Target, an HPt domain-containing protein from Hyphomonadaceae: MTETFALLDREHLKAMTGGDNDLAVEVIEIFRHQAEIWSRMLDPHAEASQWADAAHTLKGASLGIGAILLASKCEKAEKAGRSETPPSVTAAAVMISDIKDALGETLEEVAQVLYEFTSSPPRRAS

Starting minibinder: MSEEERRRRERIIRRLRKLLGFFIRILKRYEKEYGDDDSFFSSILDYIEEIMEIIIRRLRKLA

Folding the sequences together gives this model.
Amino acid sequence: MTETFALLDREHLKAMTGGDNDLAVEVIEIFRHQAEIWSRMLDPHAEASQWADAAHTLKGASLGIGAILLASKCEKAEKAGRSETPPSVTAAAVMISDIKDALGETLEEVAQVLYEFTSSPPRRAS
Amino acid sequence: MSEEERRRRERIIRRLRKLLGFFIRILKRYEKEYGDDDSFFSSILDYIEEIMEIIIRRLRKLA
Repeated sequence: MTETFALLDREHLKAMTGGDNDLAVEVIEIFRHQAEIWSRMLDPHAEASQWADAAHTLKGASLGIGAILLASKCEKAEKAGRSETPPSVTAAAVMISDIKDALGETLEEVAQVLYEFTSSPPRRAS
Repeated sequence: MSEEERRRRERIIRRLRKLLGFFIRILKRYEKEYGDDDSFFSSILDYIEEIMEIIIRRLRKLA
């Protein structure tokens, strides 16, 4: 039985932004910008220290918005890349692919959150 | 300084104040939860450091 991590802890994001939708939009845009930068550094053919550093930083940005699944994938890659015997290029590519897949899912989830904050009409629950 | 410049600075300061508040809350949350776990807390500190550098660059452009 594998442990399942949430793509986005929405209660965390709401609490940390104080329910301020404009702040939440800005925080999410900062995350997207950081993810764009650091995902380009996730190259399994680069030095292990480089992609481990990128994973480390992307982990932090992920934790900032509550993207727990992405953070867990980044943690796994970071630990492997910092080990005494860094993984093969093939093993690194698998871990980096897992990060990029989780990132894609996370970006779709935050796009849905942005849509809800900016344009979604309220539905009354009675 | 011009009225236009003053209004622009006020908007930027308000955005930065809100963003700093967010990072203070993040720090408090994760220090309490992960303070003994150097892997996750270190990542949060490095993330905050990088965003602070972005803020500093934006403030320099105001000058």

The site was mostly helical. Binder helix 1 lay against target Met16, Leu23 and Val27, near the acidic Asp20 and Glu26, while helix 2 crossed target His56, Lys59, Gly60 and Leu63. All structures and outcomes here were computed, not measured. Each mutant was made from the best binder so far, the incumbent, and compared with it.

The first mutant combined Lys18Thr, Leu19Lys and Phe40Tyr. Lys18 had formed a salt bridge with target Asp20, Leu19 had touched target Leu23 and Ile30, and Phe40 had rested on target Lys59, Leu63 and Glu75. Relative to the incumbent, the set was predicted to strongly disfavor complex formation. No reliable pose emerged. Removing a salt bridge and putting charge against hydrophobic residues may both have hurt.

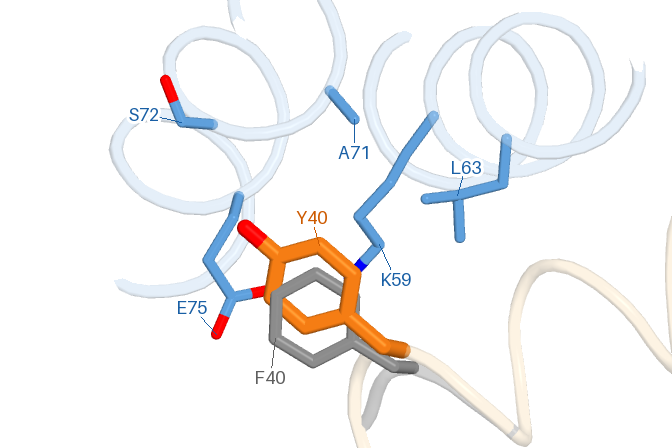
Phe40Tyr near target Lys59, Leu63 and Glu75, with the old side chain gray, the new one orange and target residues blue. The close-ups each come from a single predicted structure, whose polar contacts are dashed; some don't hold up in repeat predictions, and the text doesn't count them.

Tyr47Phe removed the hydroxyl from a ring lying over target Gly60 and Ala61. The predicted effect on binding was neutral, and Tyr47 stayed. Phenylalanine kept both contacts and added target Ile30 and Gly64, suggesting that the hydroxyl was dispensable on this patch of small residues.

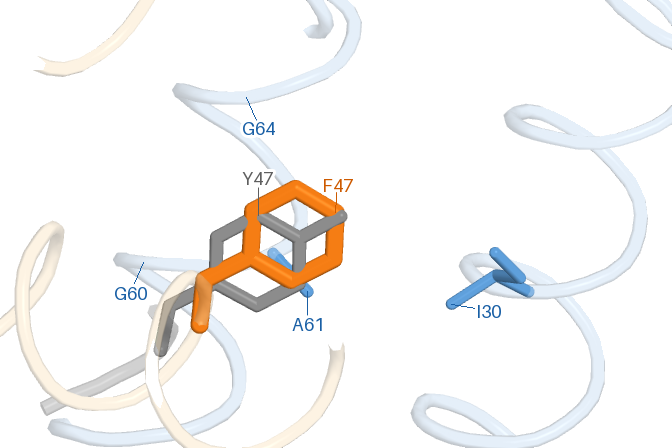
Tyr47Phe beside target Ile30, Gly60, Ala61 and Gly64.

Ile51Met replaced a side chain touching target Ile30 and Gln34. It merited a look because it improved predicted binding, and it was carried forward. Met51 kept only the Ile30 contact, while binder Phe40 gained target Ala71. The flexible, unbranched methionine may have let helix 2 settle more comfortably.

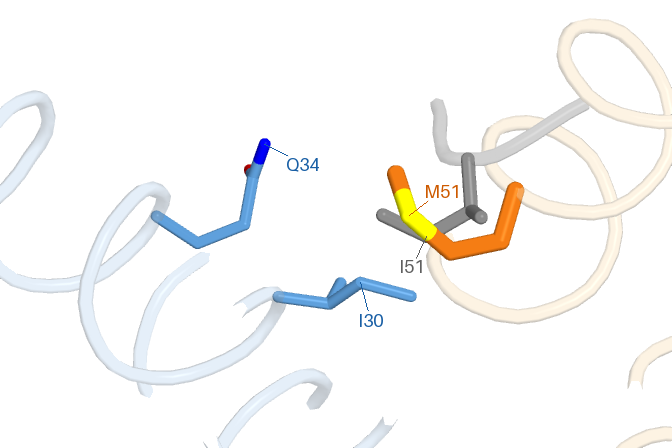
Ile51Met beside target Ile30 and Gln34.

Arg15Ile, Lys18Arg and Leu19Tyr came together. Arg15 had paired with target Asp22 and Glu26, Lys18 with target Asp20, and Leu19 had touched target Leu23, Glu26 and Ile30. When they were applied, predicted binding stayed about flat, and the incumbent remained. Ile15 made no lasting contact, Arg18 kept the salt bridge, and Tyr19 hydrogen-bonded to target Glu26. Gains and losses may have cancelled.

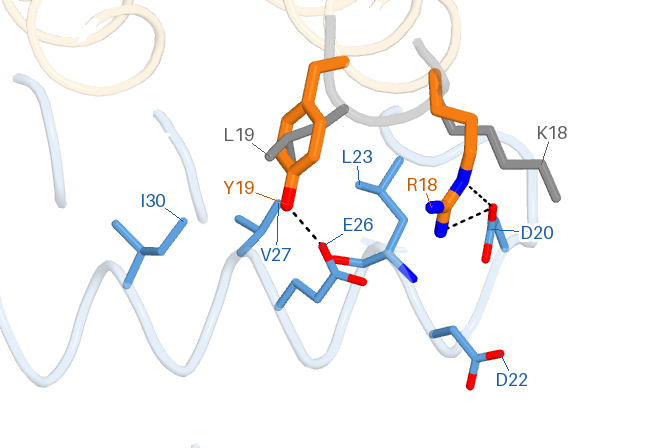
Leu19Tyr and Lys18Arg near target Asp20, Leu23 and Glu26.

Tyr30Ser, Ser39Gly and Ser43Tyr all changed hydrogen-bonding residues. Tyr30 had bonded to the backbone of target Leu63, Ser39 to target Lys59 and Glu75, and Ser43 to target His56 and Lys59. Our model estimated that they greatly diminished binding. The binder could not be placed with confidence, so lost hydrogen bonds and crowding at position 43 were only candidate causes.

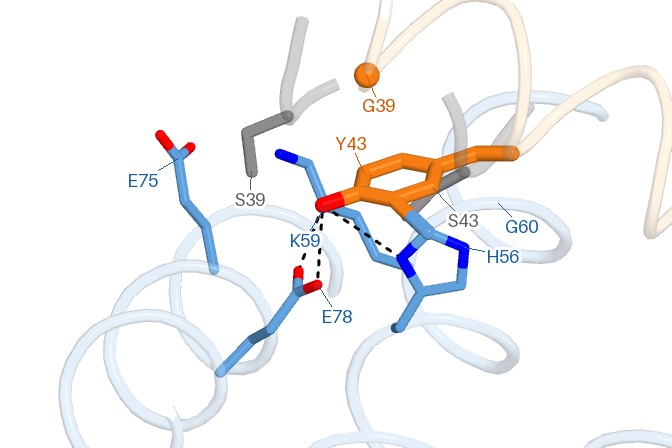
Ser43Tyr and Ser39Gly near target His56, Lys59 and Glu75.

Another mutant carried Leu19Val, Phe22Trp and Phe40Leu. Leu19 had reached target Leu23, Glu26 and Ile30; Phe22, target Met16, Thr17 and Val27; and Phe40, target Lys59, Leu63, Ala71 and Glu75. This variant was expected to lose affinity. Val19 only grazed Leu23, Trp22 lost Thr17, and Leu40 held Leu63 alone. The smaller side chains at 19 and 40 probably covered too little surface, despite new contacts elsewhere.

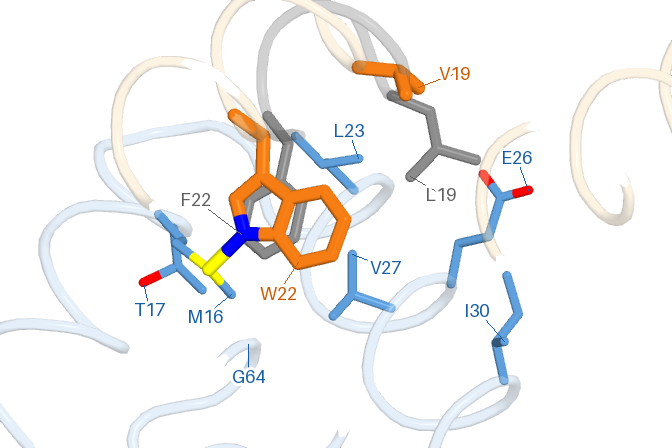
Phe22Trp and Leu19Val near target Met16, Leu23 and Val27.

Arg58Val replaced an arginine that only brushed target Glu26 in the incumbent. Relative to that design, it seemed to strongly disfavor the modelled complex. No dependable pose was found. So light a contact did not explain the loss, though longer-range attraction to the acidic patch may have mattered.

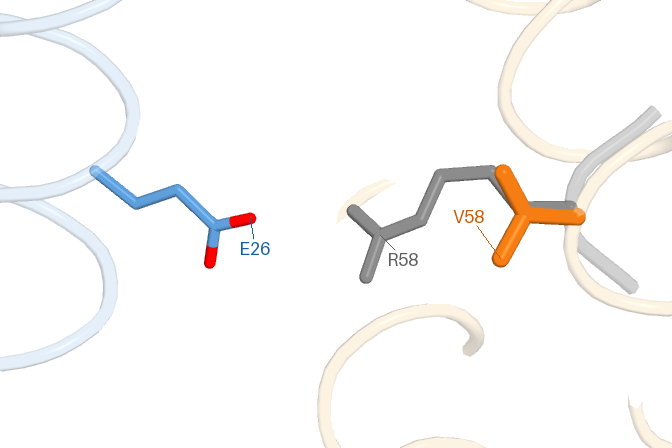
Arg58Val near target Glu26, with the mutant laid onto the earlier design's pose.

Ser43His enlarged a serine that hydrogen-bonded to target Lys59 and to both the backbone and side chain of target His56. The computed effect was highly unfavorable for binding. His43 bonded to target His56 and Glu78 but lost the backbone and Lys59 bonds, and binder Phe40 lost target Lys59 and Ala71. The ring probably could not reproduce serine's close fit.

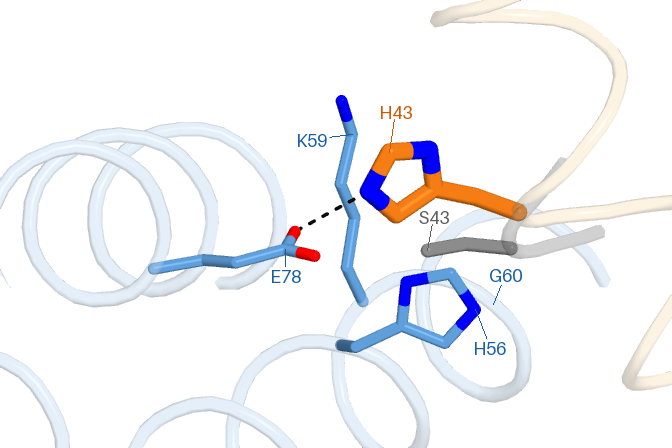
Ser43His among target His56, Lys59 and Glu78.

Ser42Thr, Ser43Asn and Ile44Leu altered consecutive residues. Ser42 had skimmed target His56, Ser43 had bonded to target His56 and Lys59, and Ile44 had leaned on target Leu63. The set was of interest because it severely impaired predicted binding. Thr42 had no stable partner, Leu44 made only faint contacts, and Asn43 traded the backbone and Lys59 bonds for one to target Glu78. The resemblance to histidine pointed to position 43 without isolating it.

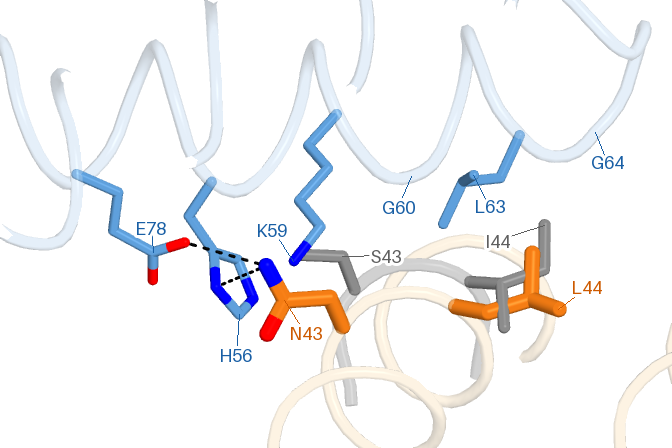
Ser43Asn and Ile44Leu near target His56, Leu63 and Glu78.

Phe40Pro, Ser43Ala and Met51Val replaced the ring on target Lys59, Leu63, Ala71 and Glu75, the hydroxyl at target His56 and Lys59, and the methionine on target Ile30. With these applied, predicted binding went down. Pro40 scarcely reached Leu63, Ala43 touched Lys59 without hydrogen bonds, and Val51 kept Ile30. Lost aromatic packing and lost polar bonds were both plausible causes.

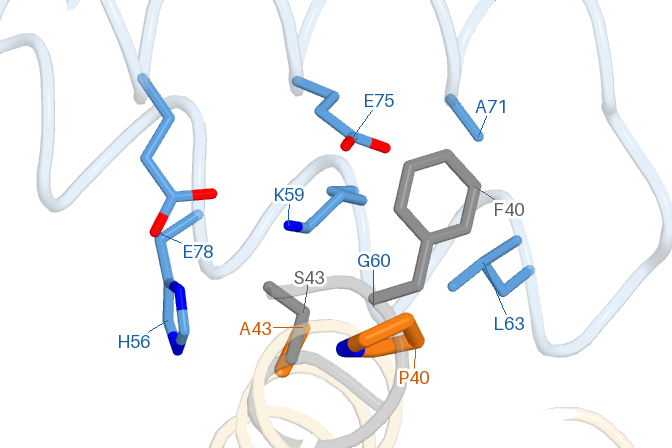
Ser43Ala and Phe40Pro near target His56, Lys59 and Leu63.

Ile55Tyr changed a residue with no persistent target contact. The model estimated that it diminished binding. Tyr55 hydrogen-bonded to target Glu26, but binder Leu19, Ile26 and Phe40 lost target Glu26, His12 and Lys59, respectively. Accommodating the ring may have shifted the binder.

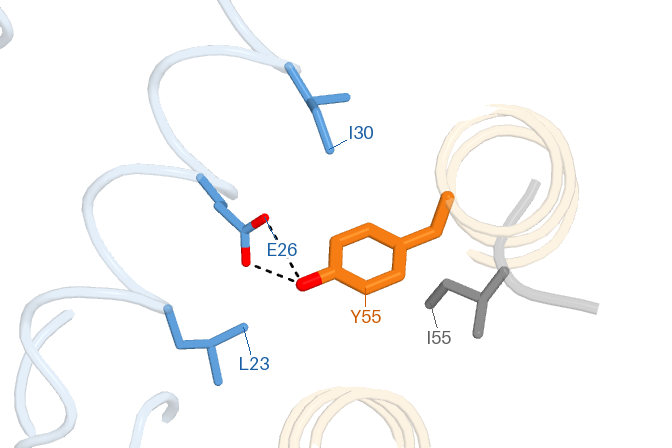
Ile55Tyr near target Leu23, Glu26 and Ile30, with the old binder laid onto the new pose.

Arg25Asn shortened a side chain that lay against target Met16 and hydrogen-bonded to its backbone. The variant was predicted to lose much of its affinity. Asn25 still touched Met16 but lacked the bond, which may have mattered with the rest of this incumbent unchanged.

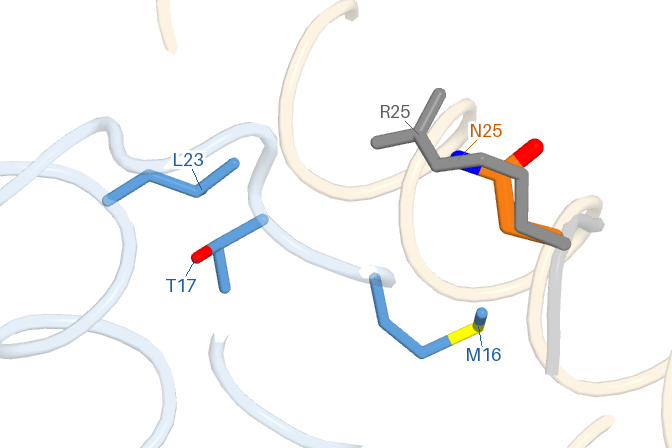
Arg25Asn near target Met16 and Thr17.

Arg11Thr, Tyr30Val and Asp46Leu were tried together. Arg11 had no regular partner, Tyr30 had contacted target His12 and Leu63, and Asp46 had hydrogen-bonded to target His56. Against the incumbent, they were predicted to strongly disfavor complex formation. No trustworthy pose resulted. Like serine earlier, valine lacked Tyr30's ring and reach, a possible cause that neither mutant isolated.

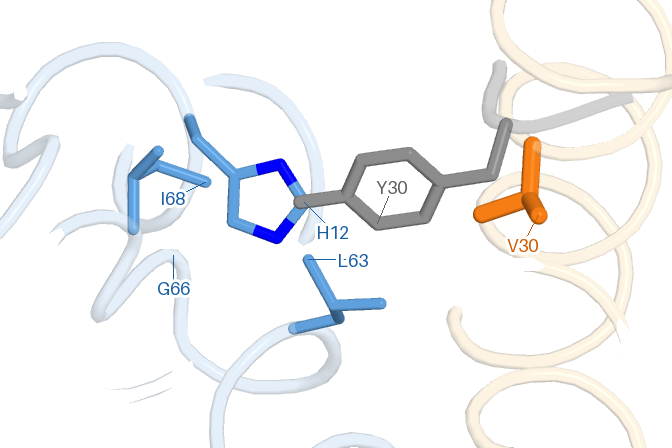
Tyr30Val near target His12 and Leu63, with the mutant laid onto the earlier design's pose.

Phe22Leu, Arg25Phe and Ser39Tyr replaced, respectively, the ring on target Met16, Thr17 and Val27, the arginine bonded to the Met16 backbone, and the serine bonded to target Lys59 and Glu75. Their predicted effect was very unfavorable for binding. The binder's placement was uncertain, so contacts could not apportion the loss.

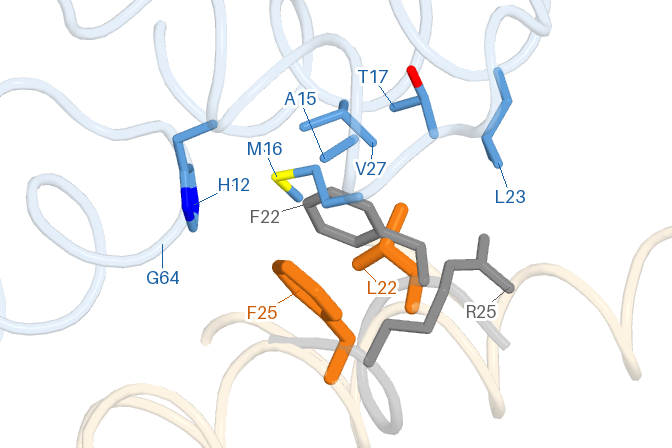
Phe22Leu and Arg25Phe near target Met16, Thr17 and Val27.

Arg25Asn was next combined with Ile26Val and Ile44Val. Arg25 had bonded to the target Met16 backbone, Ile26 had touched target His12, Met16 and Gly64, and Ile44 had touched target Leu63. The combination merited a look because it improved predicted binding, and it became the incumbent. Asn25 only grazed Met16, Val26 kept His12 and Met16, Val44 kept Leu63, and binder Arg29 shifted its packing from His12 to Met16. Since Arg25Asn alone had fared badly, one or both valines apparently changed its context or outweighed its cost. They may have allowed a closer fit near target Gly60 and Gly64, though the contacts did not establish this.

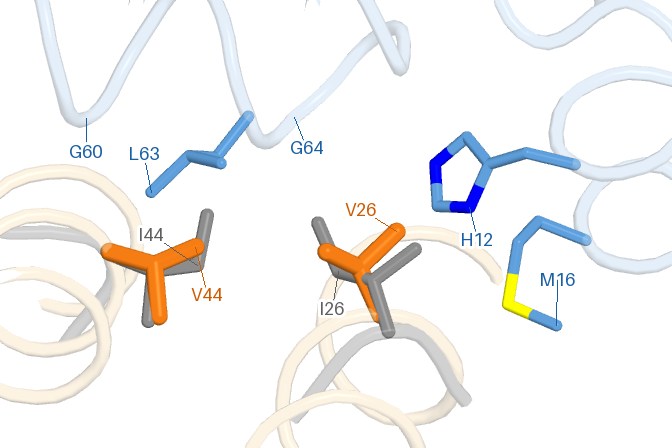
Ile26Val and Ile44Val near target His12, Met16, Leu63 and Gly64.

Ser43His was applied to this incumbent, where the serine still bonded to target His56 and Lys59. With it in place, predicted binding fell steeply. His43 again reached target Glu78 while losing the bonds to Lys59 and the His56 backbone, and binder Ser39 and Phe40 also lost contacts. The new background apparently suited the ring no better.

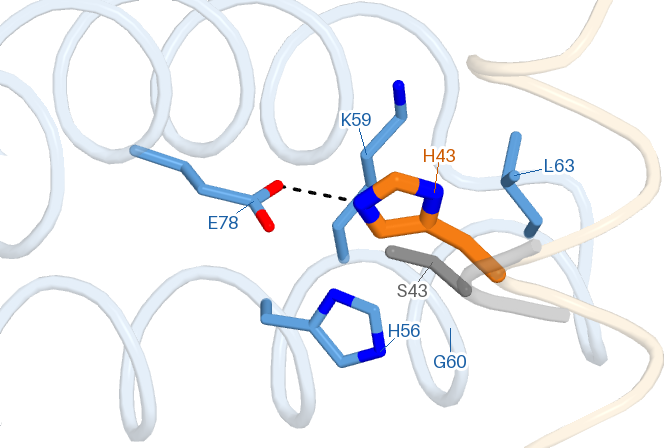
Ser43His near target His56, Lys59 and Glu78.

Lys28Asn, Ser43His and Glu53Thr changed that same serine at target His56 and Lys59, plus two residues without steady target partners. Our model estimated that binding was greatly diminished. Asn28 and Thr53 stayed unengaged, His43 repeated its altered bonding, and binder Phe40 lost target Ala71 and Glu75. Given its effect alone, Ser43His was the likely cause.

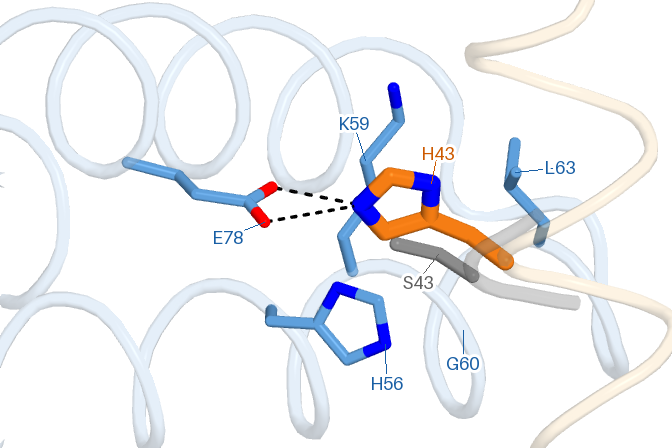
Ser43His beside target His56, Lys59, Gly60 and Glu78.

The best design carried Arg25Asn, Ile26Val, Ile44Val and Ile51Met, had a confidently modelled interface, and was predicted to bind far better than the start: MSEEERRRRERIIRRLRKLLGFFINVLKRYEKEYGDDDSFFSSVLDYIEEMMEIIIRRLRKLA

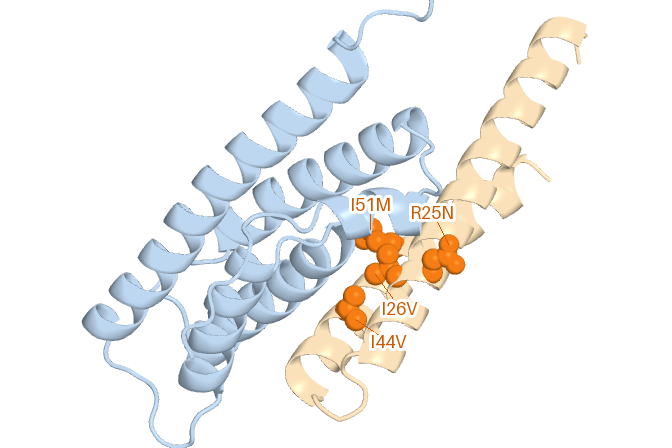
The final complex, with the target pale blue, the binder pale orange and side chains that differ from the start as orange spheres.

Overall, the predictions favored a small hydrogen-bonding serine at binder position 43, against target His56 and Lys59. They also favored methionine at 51 on target Ile30 and arginine at 58 near target Glu26, and accepted either tyrosine or phenylalanine at 47 over target Gly60 and Ala61. Valines at 26 and 44 were favored as a set with Asn25. Evidence from combined substitutions, and thus less certain, supported keeping binder Leu19, Phe22 and Phe40 for hydrophobic coverage, and Tyr30 and Ser39 for hydrogen bonds. The changes to avoid were larger residues at 43, tyrosine at 55, valine at 58 and Arg25Asn on its own. New hydrogen bonds to target Glu26 or Glu78 brought no predicted gain when existing contacts were lost along the way.